Tuning a helical minibinder against a cyclic nucleotide-binding domain

A strand phenylalanine offered the only aromatic side chain at this site on the target, a cyclic nucleotide-binding domain-containing protein from an Alphaproteobacteria bacterium. All structures and binding effects described here were computed, not measured.

Target sequence: MRADDEWNFRDFEDGEVIFNVGDPGDEAYVIRTGSVDIVIEKDGNQDVVETLAQGDFLGEMALVDEEPRSASAIARGTVSCAVFSKEEIDRSLENSDLLTYALVKLLTKRLRKATAS

Starting binder, 68 residues: SSAARAAAERQIRLLRRRHRITAKFARRAQRQLRRAGASPEEQREVAAPFQRQLRLYEKLIEWYRRHR

Backbone model:
């Protein structure tokens, strides 16, 4: 296993869809930078139900219960996320270990905030 | 319609289950942070994303209730 600072990161541009309501989900995300709108639609109208930001997670439950995404996730501005696959989560000994581990590491890294060194 | 109402009710049941499981994860995360010696501020900061997720599920449940 590589060092923690080699996590799989993915960038999204403004307006880019991270996932859509109804999609099967095999990835979860922790927001590293930027904001993500959680959106649901009826009759062509979009409702932003919540806006998530740095440190928030999304998409975890589709990996746990294997049900479709309950809403769409759309980048607001430039977004960077740590991405966790189902395989990574399945390797965990407890249901919440990987997500909790990621949140603790991201939060700890930011609280100790250091420049590139 | 009856089919749309049934579909909305299935989403509500799913979201309620997700809410319960997320709350369990939040408790486990807090326990792990305390064992690792996290400060009260660090504990609150990790709790915040879980609380936001729980609120999101509550808002989604309400959305489906209004639009069923």
């Amino acid at each position: 296993m590589r060092a923690d600072d080699e996590w799989n990161f993915r960038d999204f541009e403004d307006g880019e869809v991270i996932f859509n309501v109804g999609d099967p989900g095999d990835e979860a995300y922790v927001i590293r930078t930027g904001s993500v709108d959680i959106v649901i639609e009826k009759d062509g109208n979009q409702d932003v139900v919540e806006t998530l930001a740095q440190g928030d997670f999304l998409g975890e439950m589709a990996l746990v219960d294997e049900e479709p995404r309950s809403a769409s996730a759309i980048a607001r501005g430039t977004v960077s996320c740590a991405v966790f696959s189902k395989e990574e989560i399945d390797r965990s000994l407890e249901n919440s270990d990987l997500l909790t581990y990621a949140l603790v590491k991201l939060l700890t890294k930011r609280l100790r905030k250091a420049t590139a060194s | 319609s009856s089919a749309a109402r049934a579909a909305a009710e299935r989403q509500i049941r799913l979201l309620r289950r997700r809410h319960r499981i997320t709350a369990k994860f939040a408790r486990r995360a807090q326990r792990q942070l305390r064992r690792a010696g996290a400060s009260p501020e660090e504990q609150r900061e990790v709790a915040a994303p879980f609380q936001r997720q729980l609120r999101l599920y509550e808002k989604l449940i309400e959305w489906y209730r209004r639009h069923r």

The starting binder served as the current lead. The first design combined R17Y+R28L in its first helix with E42T+Q53M in its second. The arginines had grazed target E67 and S96, while E42 and Q53 had rested on target L111 and F57. The prediction was sharply reduced binding. No reliable pose emerged, so no single mutation could be blamed.

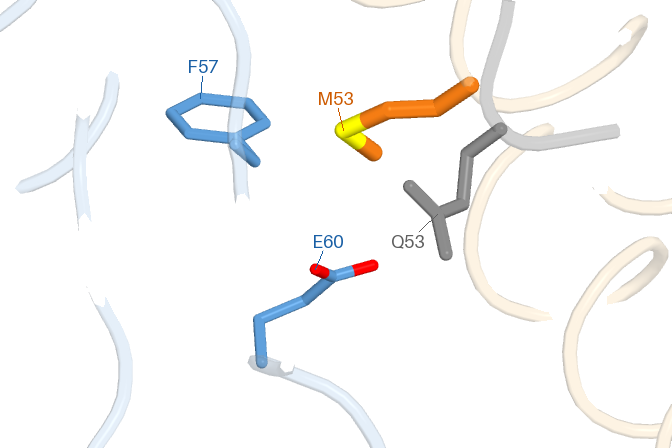
Q53M near target F57 and E60, with the old side chain gray, the new one orange and target residues blue. Each close-up shows one of several predicted models, with close polar atoms joined by dashes; the text follows the consensus of the predictions, so the two can differ.

P49A replaced a second-helix proline that lay against target F57. Set against the current lead, this variant was a stronger predicted binder and was carried forward. Alanine kept F57 and reached target L107, while binder W63 gained target V49. Removing proline may have let the helix settle more comfortably in this background.

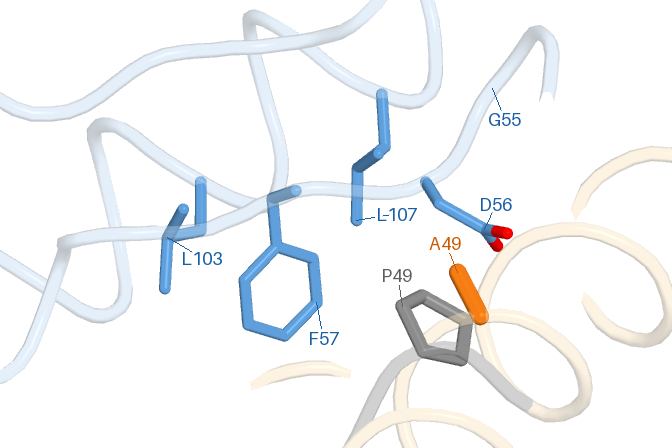
P49A among target G55, D56, F57, L103 and L107.

L60Y+W63R+H67F altered the end of the second helix. L60 and W63 had covered target I40 and V49, with W63 hydrogen-bonding to target D47 and H67 making a backbone hydrogen bond with target K42. These mutations severely undermined the modelled interaction. The binder could not be placed reliably, perhaps because added bulk and charge suited this hydrophobic patch poorly.

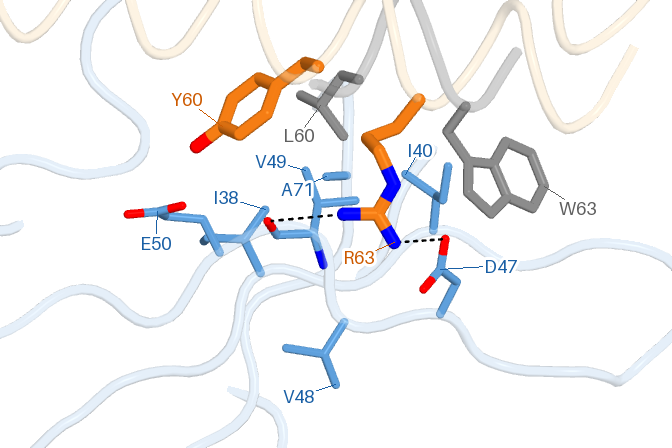
W63R and L60Y near target I38, I40, D47 and V49.

R18H changed a first-helix arginine that touched target M61, formed a salt bridge with D65, and hydrogen-bonded to S70 and the backbone of E67 and P68. The binder's predicted hold was weaker. Histidine retained M61 and a hydrogen bond to D65, so the likely cost was losing the other loop bonds without replacement.

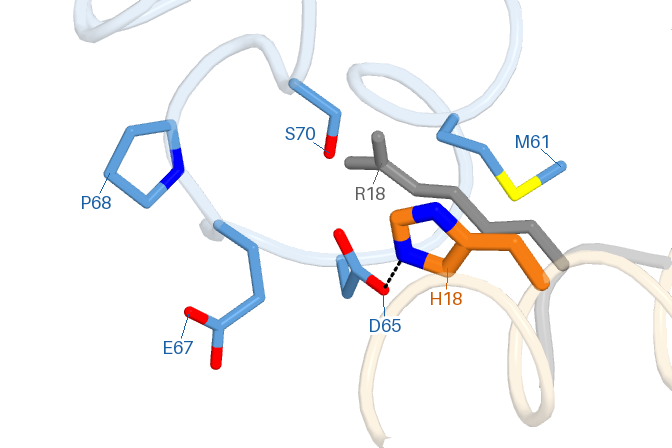
R18H beside target M61, D65, E67, P68 and S70.

E45I+Q53E+Y57H changed the second helix, where E45 touched target L111, and Q53 and Y57 both hydrogen-bonded to target E60. The modelled complex was much looser than the current lead's. Although I45 added target L107, both bonds to E60 vanished. E53 also put a negative charge beside that glutamate, probably causing repulsion.

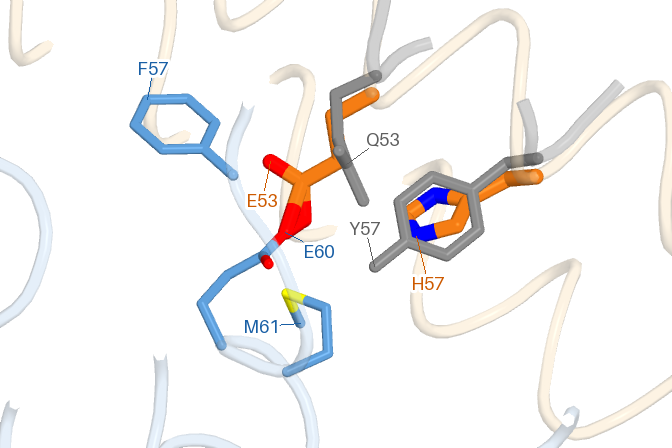
Q53E and Y57H near target F57, E60 and M61.

E42L+F50Y+H67N spanned the second helix. E42 had skimmed target T108 and L111, F50 had leaned on target F57 and L103, and H67 had bonded with target K42. The variant gained predicted affinity and became the current lead. Leucine met target V104, tyrosine kept F57 while hydrogen-bonding to target T100, and asparagine preserved the backbone bond with K42. Both the hydrophobic contact and the added hydroxyl plausibly helped, though neither was isolated.

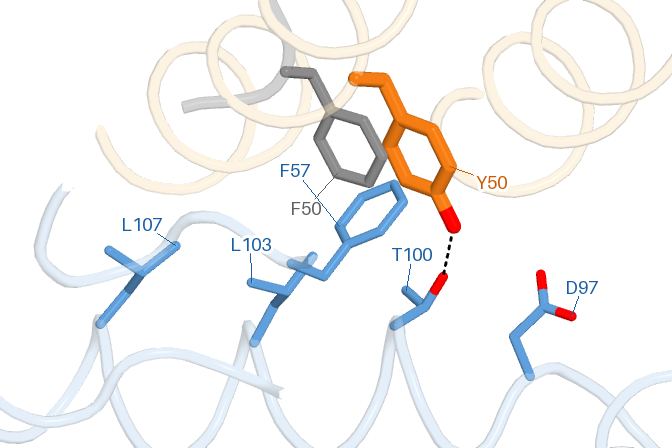
F50Y among target F57, D97, T100, L103 and L107.

E41Q+L42F+L60D replaced second-helix residues that contacted, respectively, target L111, V104, and the I40 and V49 pair. The computed verdict was greatly reduced binding. With no dependable pose the cause remained uncertain, although burying aspartate against hydrophobic side chains is usually costly.

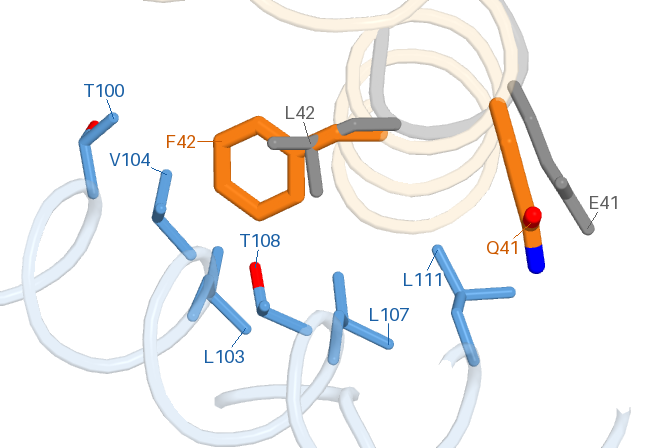
L42F and E41Q, laid onto the earlier design's pose, near target V104, L107, T108 and L111.

R17H+E41D+L42F+R52Y involved both helices. The first three positions had touched target E67, L111 and V104, while R52 had lain on target L52 and paired with D56. This variant was a far weaker predicted binder than the current lead and had no trustworthy pose. Tyrosine could not supply the salt bridge, which may have contributed.

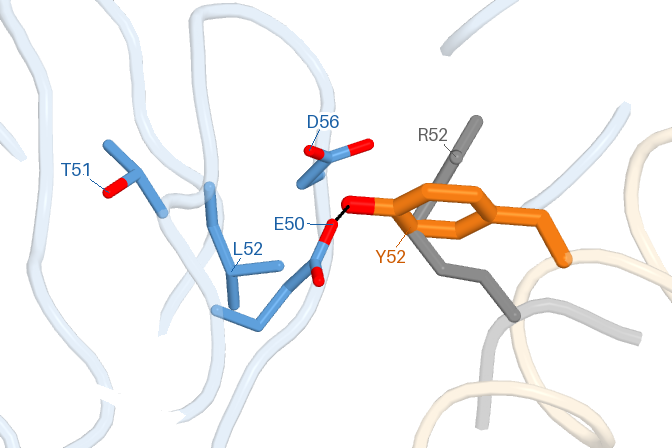
R52Y near target E50, T51, L52 and D56.

In I21V+L33K+Y50M, the old first-helix residues had contacted target M61 and, lightly, V104, while Y50 had engaged target F57 and T100. The binder's modelled hold was much weaker. Valine kept M61 and methionine kept F57, but lysine found no lasting partner and the T100 hydrogen bond disappeared. Poorer attachment to that target helix was a likely cause.

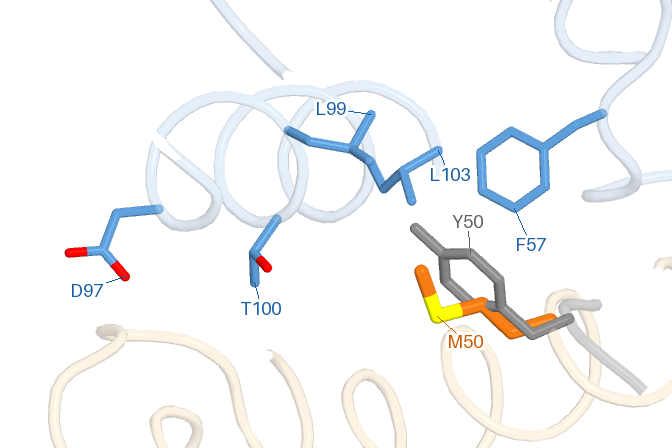
Y50M among target F57, D97, L99, T100 and L103.

F25I+A49P+N67H changed a first-helix phenylalanine with no stable partner, plus residues touching target L103 and K42. The complex was predicted to be about as tight as the current lead's, and the mutations were not kept. I25 reached target S96 and P49 added target F57, but hydrogen bonds to target K42 and E60 were lost. Gains and losses may have cancelled, leaving proline tolerable in this combination.

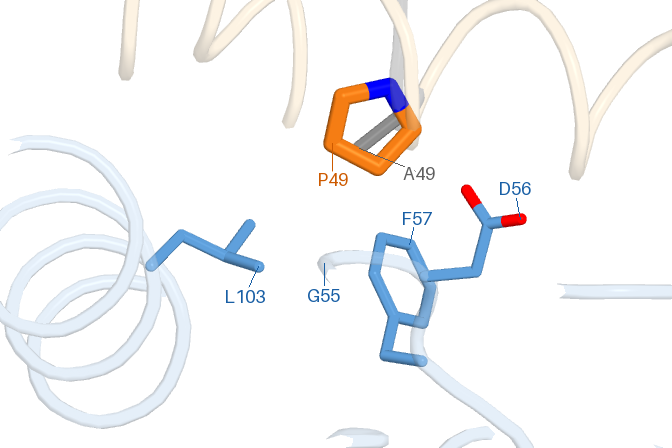
A49P beside target G55, D56, F57 and L103.

L15H+R18Y+E45Q+Y64H put two mutations in each helix. L15 and Y64 had brushed target S70, Y64 also grazing I40; R18 had gripped the target's D65 loop; and E45 had touched target L107 and paired with R110. The variant gained predicted affinity and became the current lead. Y18 lay against target M61 and hydrogen-bonded to D65, H15 took over the S70 bond, Q45 kept L107, and H64 settled on I40. Binder R17 and R28 gained salt bridges to target D65 and D97. Several residues apparently shared the old arginine's work.

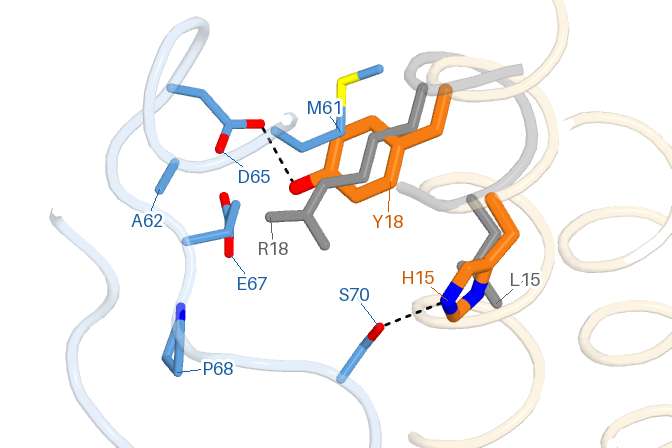
R18Y and L15H near target M61, D65, E67 and S70.

A8D+F25I+Q45E changed an unengaged first-helix alanine, the phenylalanine now resting on target V64 and S96, and the glutamine on target L107. Predicted binding fell steeply. D8 and E45 formed salt bridges with target K42 and R110, but I25 only grazed target D97, and binder I21, R28 and A49 lost contacts. The new charge pairs seemingly could not repay those losses.

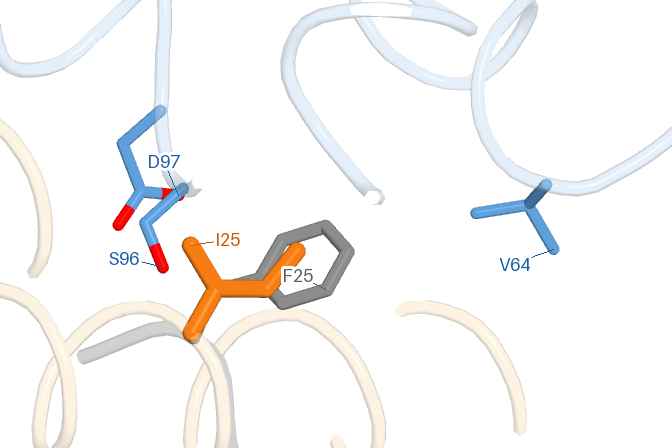
F25I near target V64, S96 and D97.

R35E reversed the charge of a first-helix residue with no persistent target contact. The variant was predicted to bind about as well as the current lead and was not adopted. Glutamate found no partner either, which probably explained the indifference.

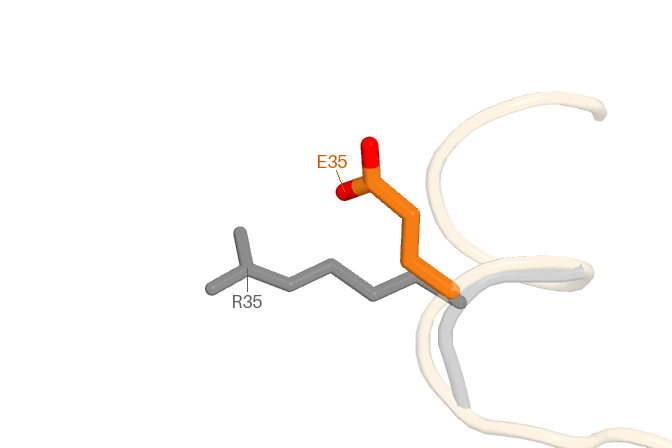
R35E, with no target residue close enough to be drawn.

L14Y enlarged a first-helix leucine lying against target E67. This mutation strongly undermined the computed interaction. Tyrosine still touched E67, so the local contact did not explain the result. Binder I21, R28 and A49 lost their links to target M61, D97 and F57, suggesting that the ring shifted the whole binder.

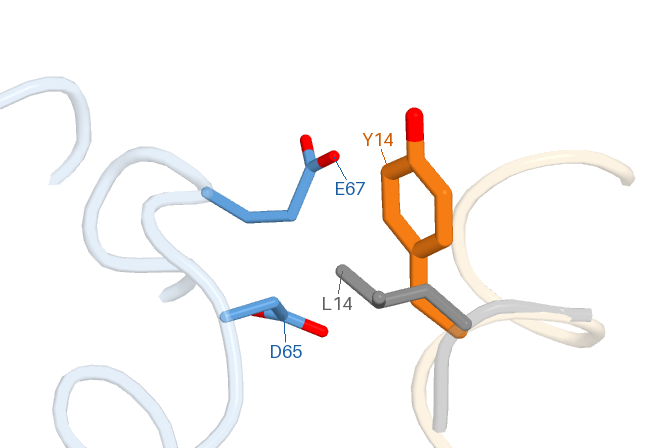
L14Y beside target D65 and E67.

K59A shortened a second-helix lysine that lay across target V49 and formed a salt bridge with target E50. The binder's expected hold was weaker. Alanine scarcely reached V49 and lost the bridge, so lysine's length and charge probably both mattered.

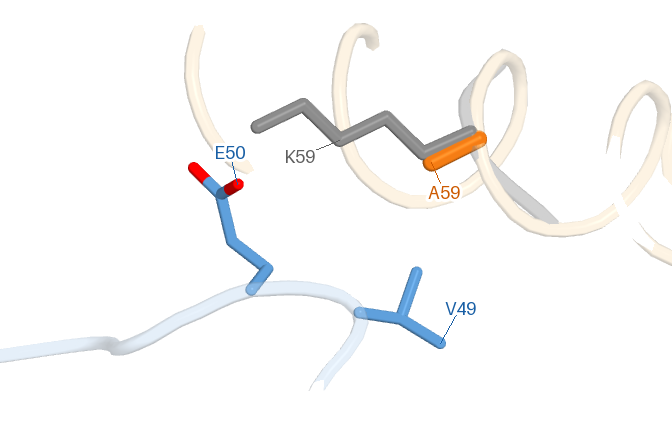
K59A near target V49 and E50.

Y18M+I21M+F25Y changed first-helix residues that together covered target M61, V64, D65 and S96. The modelled complex was far less tight than the current lead's. M18 touched target E60, M61 and V64, while M21 moved to target V64 and Y25 to L63. This rearranged packing apparently did not replace the original fit and Y18's hydrogen bond to D65.

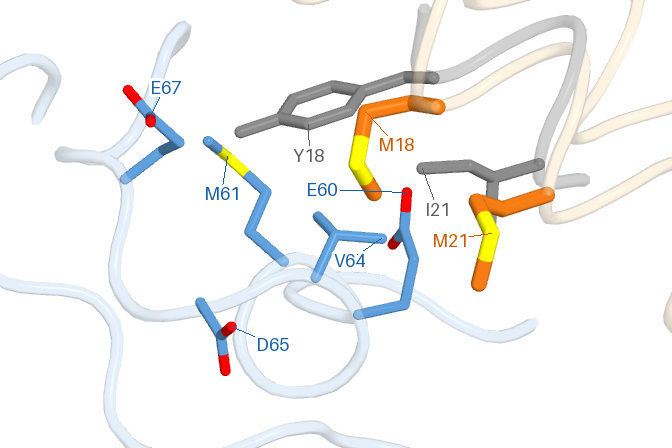
Y18M and I21M among target E60, M61, V64, D65 and E67.

The best design overall carried L15H+R18Y+E42L+E45Q+P49A+F50Y+Y64H+H67N. It had a confidently modelled interface and was predicted to bind far better than the start.

Final sequence: SSAARAAAERQIRLHRRYHRITAKFARRAQRQLRRAGASPELQRQVAAAYQRQLRLYEKLIEWHRRNR

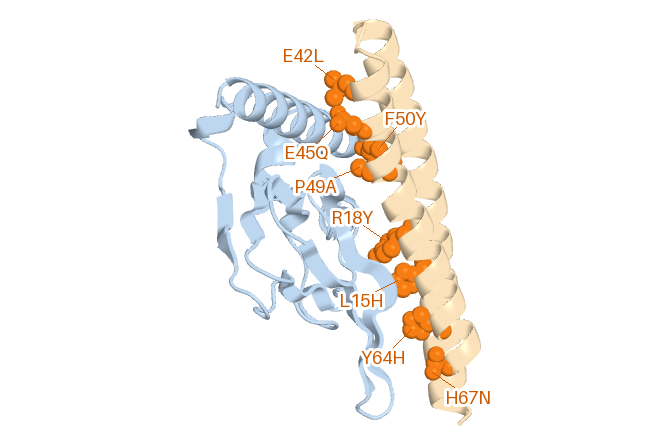
The whole final complex, with the target pale blue, the binder pale orange and side chains that differ from the start as orange spheres.

On the binder's first helix, the predictions favored hydrogen-bonding side chains at 15 and 18 for target S70 and D65, arginines at 17 and 28 for target D65 and D97, and hydrophobic packing from L14, I21 and F25. On the second, they favored nonpolar L42 and small A49 against the target's hydrophobic helix, Y50 linking target F57 and T100, and the neutral donors Q53 and Y57 beside target E60. Positive R52 and K59 suited target D56 and E50, while hydrophobic L60 and W63 covered target V49 and I40.

The predictions disfavored tyrosine at binder position 14, histidine at 18 and alanine at 59, each tested alone. Less certainly, because the mutations came in groups, they argued against an acid facing target E60, charges on the hydrophobic strand patch, and trading established packing for new salt bridges.